# Questions at the Interface: A Nanobody Meets a Response Regulator

## The target and its site

The target is a response regulator transcription factor from a Ktedonobacterales bacterium, and the sequence shown may be only one domain of it. Response regulators are bacterial signalling proteins, typically switched by phosphorylation of an aspartate.

Target: MSYPASLTVLVADPDRAQQQIVAECLRSRYQVVAARSIAETVDVIARSRPQILLLELDMPDGDALPLVRKIREERSTQHMIIACVTRRSAIRDKVTGFQAGADDYIVKPINPETFLWRVVLLSRLRQLTY

The binder is a nanobody, a single antibody domain that usually reaches its target through three loops, CDR1, CDR2 and CDR3.

Starting binder: EVQLVESGGGLVQAGGSLRLFCAASGFILSDALIAWLRQAPGKRREWVALINSADFELYADSVKDRFTISRDNAKNTVSLQMNSLKPEDTAIYFCARYEGGGDYLWGQGTQVTVSS

This is the structural model for those sequences.
Amino acid sequence: MSYPASLTVLVADPDRAQQQIVAECLRSRYQVVAARSIAETVDVIARSRPQILLLELDMPDGDALPLVRKIREERSTQHMIIACVTRRSAIRDKVTGFQAGADDYIVKPINPETFLWRVVLLSRLRQLTY
Amino acid sequence: EVQLVESGGGLVQAGGSLRLFCAASGFILSDALIAWLRQAPGKRREWVALINSADFELYADSVKDRFTISRDNAKNTVSLQMNSLKPEDTAIYFCARYEGGGDYLWGQGTQVTVSS
């Protein structure tokens, strides 16, 4: 391609401070859109068609893990890069996240100095695999 | 005004089925994201199914393949077909319109009790 694709990252997280930190980390290289609940995440995915989803699993409307599975089941979204970004840190939670179809699992707190490059690696994974 | 009214709850034996209905007044359901949530005694309210304006459906793991959400645009209703009911499905079921920012407009709820 003669021009770089402008990738959109959806940050699905109910925490306003986390949203702001992640947006500041990513804004230099990505278009960042936000959602603060499962319901809003579903709507924003339809409207914005993000390539990358950064998903908090503990949402105010419930557990978001079923959304990971649903995204993998749908042809229109099955190739979306998904990273869980969550305080759930047990080994079982990580295994369950990867089994649901997540590409990465990032335990909070994030490191703001390195977070951009972790997302860049995820976007390169998408290019190499799909 | 804007209202959601649930109906169809009741007592049913395990393995049985119920169909819940949510009737909307004051707005068009097909333009909204509608969720069914439930609250069991002593537990937090949790979502079980949702449908958005583009007919995208999402189910909680605990009810997937047993519950089906559907919309009737002519009657301005959303329904929840609940099959293969289990005692752990016992709860007050709420229909809700998503308002943005994590907020819902709630109905009053309908009781579902599943006996073993």

Both chains are numbered sequentially from their first residue. Every structure and every verdict on binding below is computed; nothing here has been measured in the laboratory.

Where does the nanobody sit? One part of the site runs from R36 to D43 on the target and offers A39 and V42 as greasy ground, with E40 and D43 as acids. Another runs from M59 to E74, where P66 and L67 are greasy, R69 and K70 are basic, and D61, D63 and E73 are acidic.

In the starting model, binder L33 lies against target A39, and binder Y98 against A39 and E40. Binder W47, from the framework, covers I38, D61, G62 and P66 and hydrogen-bonds to the target's backbone. At the edge, binder K64 pairs with target E73, and binder D61 with target R69.

Each round puts a mutation into the parent, the best design so far. If the mutant is predicted to do better, it becomes the next parent.

## CDR2 and CDR1 over the greasy patch

What happens if the CDR2 ring at position 56 gives way to proline? The mutation is F56P, and in the starting design F56 rests on target V42 and the carbon chain of K70.

Prediction: F56P is less likely to bind, by the model, and the parent stays. The mutant gets no reliable placement on the target, so there are no new contacts to read. A likely reason is that proline is smaller than phenylalanine and has no aromatic ring to cover V42 and K70.

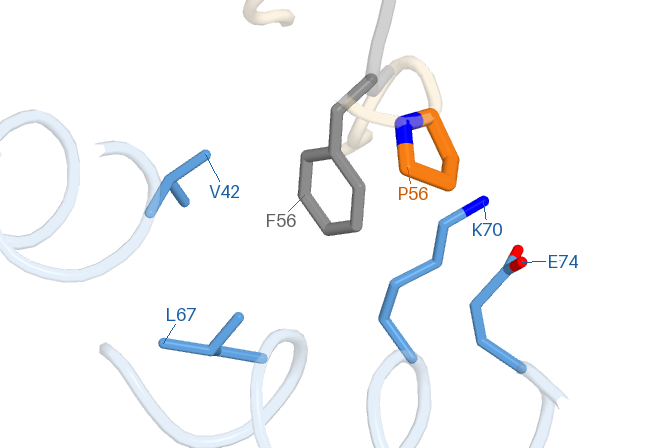
F56P in close-up, with the old side chain in gray, the new one in orange and target residues V42, L67, K70 and E74 in blue; the variant is laid onto the earlier design's pose. The close-ups each come from a single predicted structure, whose polar contacts are dashed; the description keeps to bonds found in a majority of the models.

Can CDR1 take a larger, aromatic residue at its centre? The mutation is L33Y, and L33 touches target A39.

Prediction: L33Y is predicted to diminish binding, so the parent is unchanged. The model cannot settle on a pose for this mutant either. Tyrosine is bulkier than leucine and carries a polar hydroxyl, which may suit the small, greasy A39 poorly.

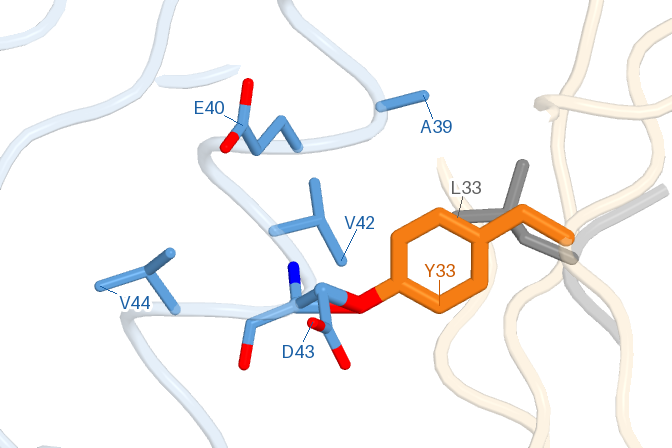
L33Y in close-up, with target residues A39, E40, V42, D43 and V44.

What does a small trim in CDR2 do? The mutation is N52S, at a residue that only grazes target V42.

Prediction: N52S is predicted to boost binding, and it becomes the parent. S52 still only grazes V42, while the neighbouring binder residue L33 now reaches V42 as well as A39. Serine is smaller than asparagine, which may ease the fit, but the contacts explain the gain only in part.

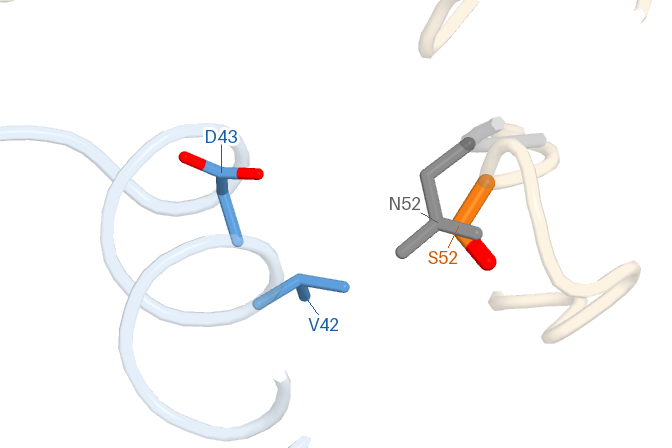
N52S in close-up, with target residues V42 and D43.

If an aromatic ring does not suit position 33, would a polar chain? The mutation is L33Q, and the leucine it replaces now lies on target A39 and V42.

Prediction: L33Q is much less likely to bind, by the model, and the N52S parent stands. No trustworthy pose emerges. Glutamine is polar, and probably pays a price for being buried against two greasy residues.

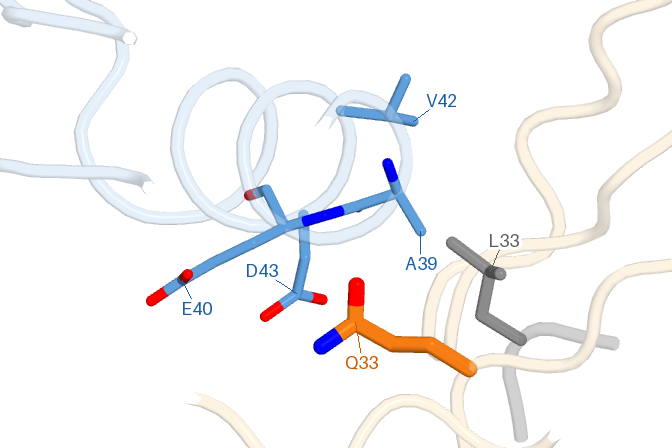
L33Q in close-up, with target residues A39, E40, V42 and D43.

## The CDR3 loop

Now to CDR3. Is a long, positive chain a fair exchange for a tyrosine that faces an acid? The mutation is Y104K. Y104 lies against target A39 and hydrogen-bonds to target D61.

Prediction: Y104K is predicted to diminish binding greatly, and the parent is kept. One might expect lysine to pair with D61, yet the model finds no dependable pose in which it does. Lysine has no aromatic ring to lay on A39, which is a likely part of the loss.

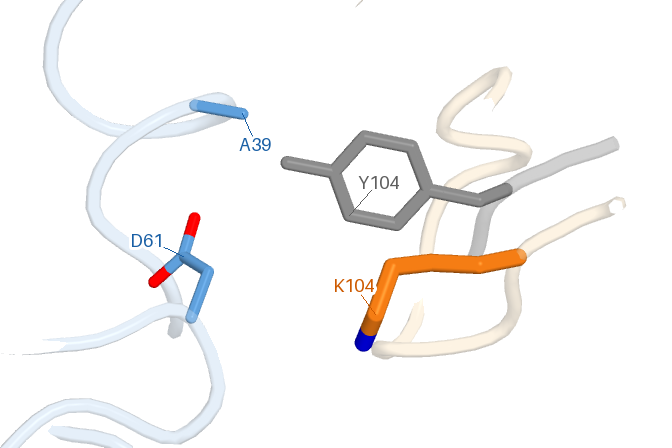
Y104K in close-up, with target residues A39 and D61.

What if a glycine in the same loop becomes proline? The mutation is G102P, and G102 has only glancing contact with target S37 and E40.

Prediction: by the model, G102P is far more likely to bind, and it joins N52S in the parent. P102 now rests on target R36. Elsewhere, binder E46 gains contact with target G62, while binder D61 lets go of target P66. Proline is stiffer than glycine and has a side chain to offer, so a steadier loop with more surface is a reasonable inference.

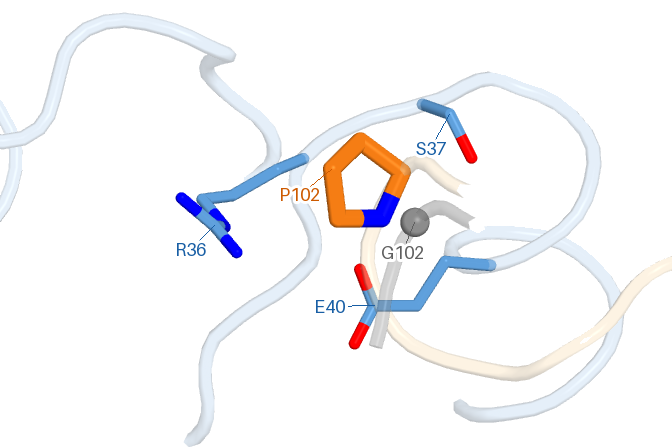
G102P in close-up, with target residues R36, S37 and E40.

## CDR2 again, and the tip of CDR3

How much does the greasy side chain at position 58 matter? The mutation is L58Q. In the current parent, L58 sits among target P66, L67 and K70.

Prediction: L58Q is predicted to weaken binding by a wide margin, and the parent does not change. The mutant has no pose the model trusts. Replacing a greasy chain with a polar one beside P66 and L67 probably costs more than it returns.

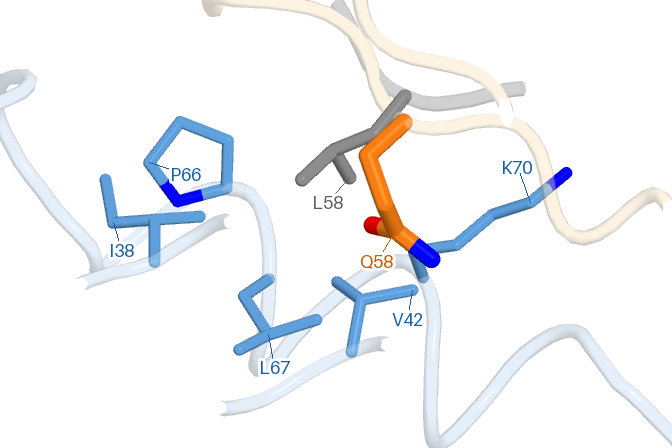
L58Q in close-up, with target residues I38, V42, P66, L67 and K70.

Does the aromatic residue at position 98 have to be a tyrosine? The mutation is Y98H, and Y98 touches target A39, E40 and D43.

Prediction: Y98H is predicted to boost binding, and it is carried forward with N52S and G102P. H98 keeps A39 and E40 but gives up D43, which binder L33 now touches instead. The backbone of binder G101 gains a hydrogen bond to E40, and P102 reaches target P60. Histidine is a smaller aromatic than tyrosine, which perhaps lets the neighbours settle closer.

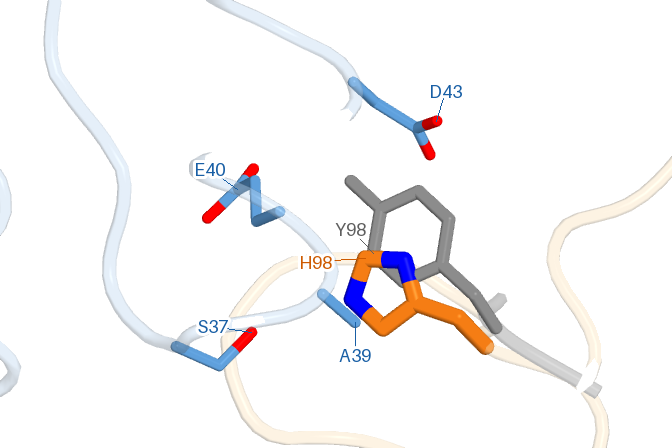
Y98H in close-up, with target residues S37, A39, E40 and D43.

Would a negative charge at the tip of the loop be noticed? The mutation is G100D, at a glycine that just brushes target E40.

Prediction: G100D is predicted to leave binding about where it was, so the parent stays. D100 comes close to E40, an acid beside an acid. Like charges repel, so a penalty might be expected, but the overall prediction barely registers one.

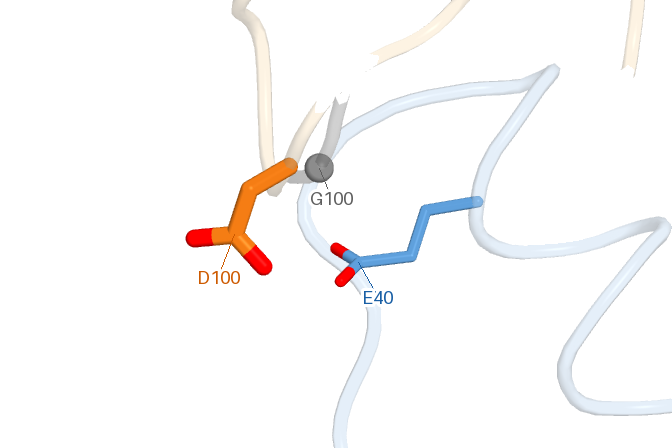
G100D in close-up, with target residue E40.

Position 58 returns with a different question: if it needs grease, is more grease better? The mutation is L58F, replacing the leucine that rests on target P66, L67 and K70.

Prediction: L58F is much less likely to bind, by the model, and the parent holds. F58 keeps L67 and K70 and picks up V42, but loses P66. Around it, binder F56 loses V42 and K70, and binder L33 loses D43. The larger ring probably crowds its neighbours off the target.

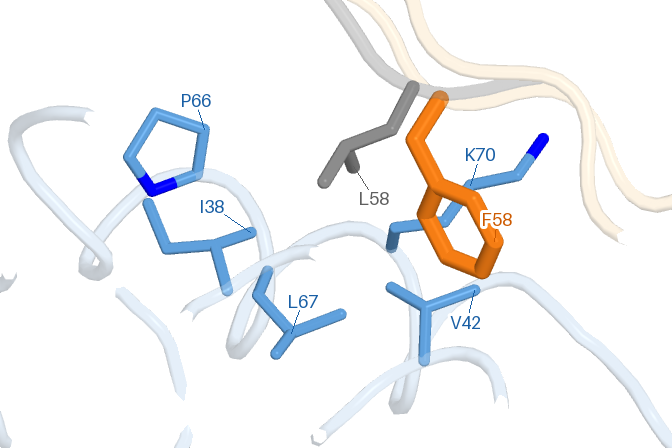
L58F in close-up, with target residues I38, V42, P66, L67 and K70.

## CDR1 against A39, V42 and D43

Could a short polar residue at position 33 make use of the acid now beside it? The mutation is L33N, and L33 lies on target A39, V42 and D43.

Prediction: L33N is predicted to diminish binding greatly, leaving the parent in place. N33 scarcely meets A39 and D43, and its contact with V42 is gone. Binder L50 gains A39 and binder H98 gains a hydrogen bond to target S37, but these do not make up the difference. Asparagine is smaller and more polar than leucine, so lost greasy contact is the likely cause.

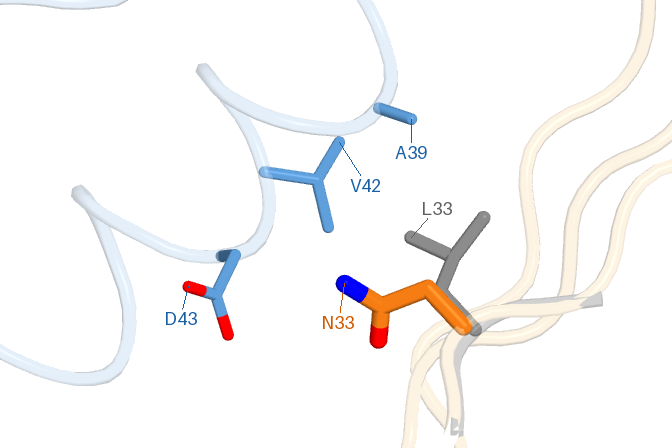
L33N in close-up, with target residues A39, V42 and D43.

And a full positive charge beside that same D43? The mutation is L33R, at the leucine touching target A39, V42 and D43.

Prediction: L33R is also predicted to lower binding by a large amount, and the parent remains. R33 does form a salt bridge with D43 and touches A39 and E40, but it loses V42 and comes near target R47, another positive charge. Binder L50 gains I38 and A39, and binder S52 gains a hydrogen bond to D43. Against that, the backbone hydrogen bonds from binder E57 to K70 and from binder G101 to S37 disappear. One salt bridge seems not to repay what leucine gave.

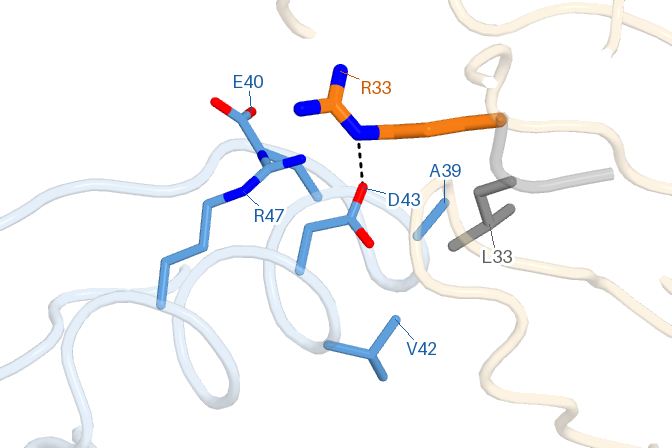
L33R in close-up, with target residues A39, E40, V42, D43 and R47.

## Rings, grease and glycine around the site

Is it grease or an aromatic ring that matters at position 98? The mutation is H98I, replacing the histidine that touches target A39 and E40.

Prediction: H98I is far less likely to bind, by the model, and H98 stays in the parent. The mutant has no pose worth reading. Isoleucine is greasy but neither aromatic nor polar, and seems a poor partner for a spot that includes the acid E40.

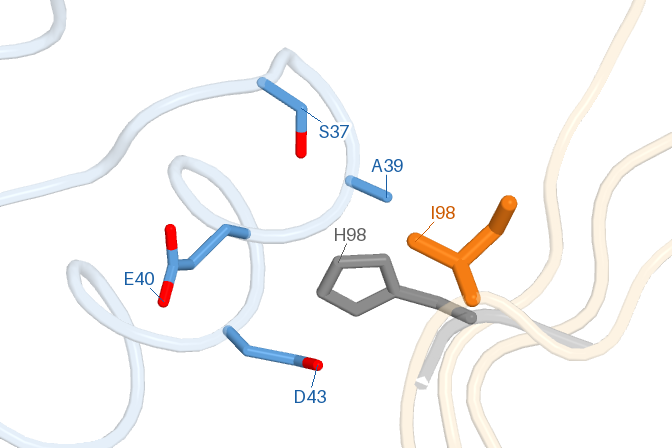
H98I in close-up, with target residues S37, A39, E40 and D43; the variant is laid onto the earlier design's pose.

Does position 56 need its ring, or only its grease? The mutation is F56L, and F56 covers target V42, L67 and K70.

Prediction: F56L is predicted to make little difference, and the parent is retained. L56 keeps only K70. Leucine is smaller than phenylalanine, which fits the lost contacts, though they do not explain why the prediction hardly moves.

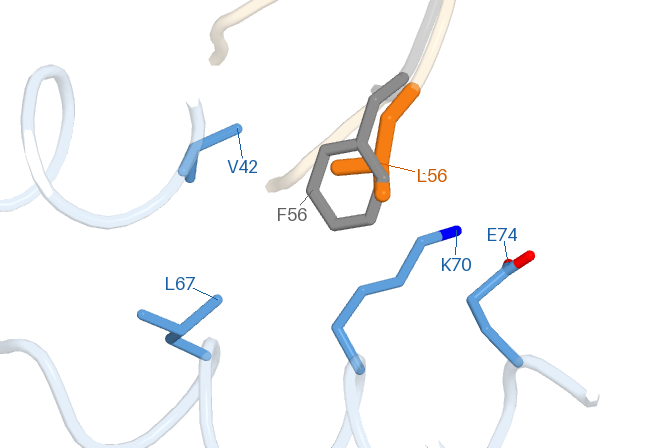
F56L in close-up, with target residues V42, L67, K70 and E74.

What of L50, a CDR2 leucine whose one listed partner is target V42? The mutation is L50Q.

Prediction: L50Q is predicted to diminish binding greatly, so the parent stands. Again the model offers no firm pose. A polar side chain against greasy V42 is the likely problem.

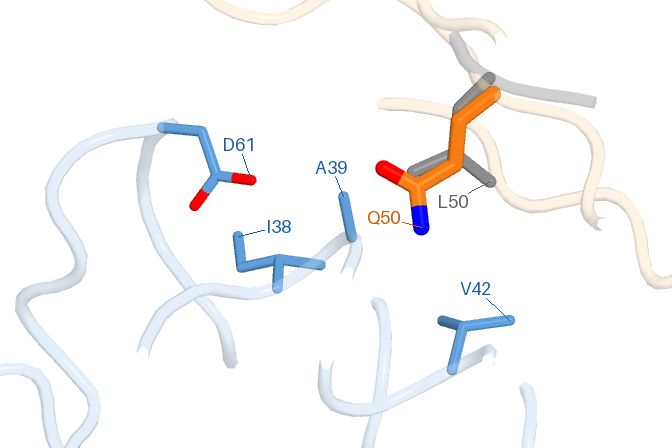
L50Q in close-up, with target residues I38, A39, V42 and D61.

Can the glycine at position 101 carry a charged side chain? The mutation is G101D. G101 has no side chain to offer, but its backbone hydrogen-bonds to target S37 and E40.

Prediction: G101D is much less likely to bind, by the model, and the parent keeps its glycine. D101 holds no lasting contact with the target, and binder P102 loses P60. Glycine is the smallest residue, so there may be no room here for a larger, charged one.

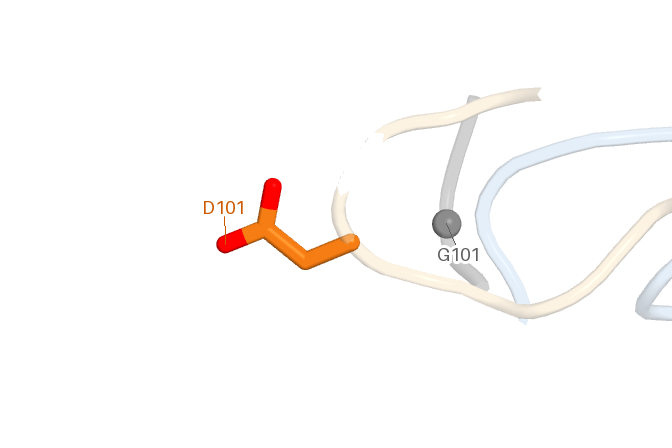
G101D in close-up, with the old binder laid onto the new pose; no target residue is close enough to be drawn.

Finally, position 104: would a greasy residue do where a charged one was tried? The mutation is Y104L, and Y104 touches target A39 and D61, with a hydrogen bond to D61.

Prediction: Y104L is predicted to weaken binding by a wide margin, and the parent is unchanged. No reliable pose appears. Leucine has neither the ring nor the hydroxyl of tyrosine, so it cannot replace the hydrogen bond to D61.

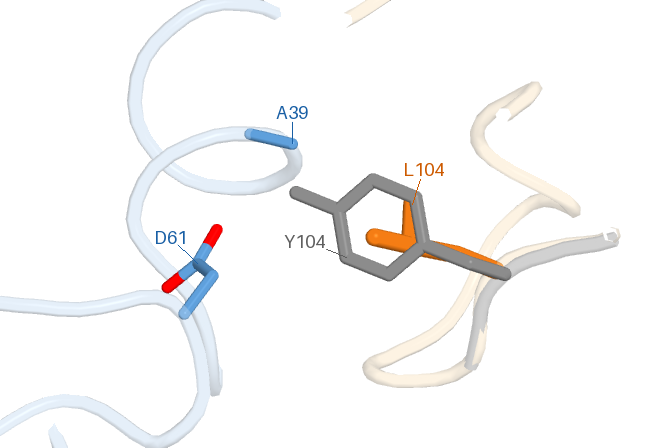
Y104L in close-up, with target residues A39 and D61.

## What this target wants from a binder

The overall best design is the starting nanobody with N52S, G102P and Y98H, and it is predicted to bind far better than the start.

Final binder: EVQLVESGGGLVQAGGSLRLFCAASGFILSDALIAWLRQAPGKRREWVALISSADFELYADSVKDRFTISRDNAKNTVSLQMNSLKPEDTAIYFCARHEGGPDYLWGQGTQVTVSS

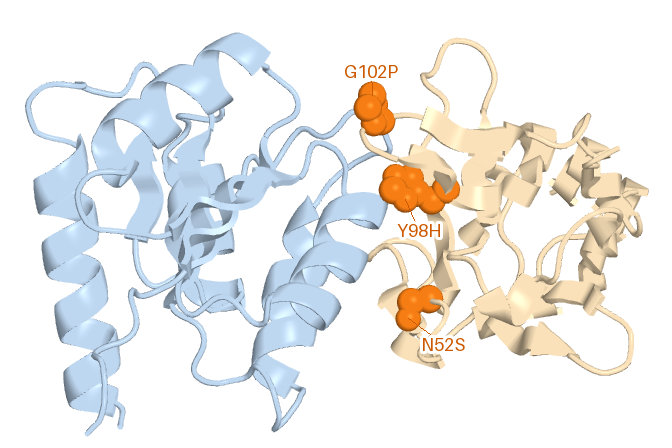
The whole final complex, with the target in pale blue, the binder in pale orange and the side chains that differ from the start as orange spheres.

What do the predictions favor? First, leucine in the middle. At position 33, facing A39, V42 and D43, tyrosine, glutamine, asparagine and arginine all do worse. At position 58, over P66, L67 and K70, both a polar glutamine and a larger phenylalanine cost a great deal. L50, on V42, is not predicted to tolerate glutamine.

Second, aromatic residues with some polar character in CDR3. Y104, on A39 and D61, is replaced well by neither lysine nor leucine. At position 98, beside A39 and E40, histidine is favored over tyrosine, and isoleucine is strongly disfavored.

Third, care with the backbone of CDR3. Proline at 102 brings the largest single gain, while G101 seems best left as glycine. Position 100 appears indifferent to aspartate.

Position 56 is more forgiving: phenylalanine and leucine come out about equal, and proline is worse. Serine at 52 helps, for reasons the contacts only partly show. W47, E57, K64 and the binder's own D61 also hold the modelled interface, but no round tests them.

What should be avoided? Above all, polar or charged side chains set against A39, V42, P66 and L67. The arginine at 33 is the clearest warning: a new salt bridge is no bargain, by these predictions, if it displaces a well-fitted greasy residue.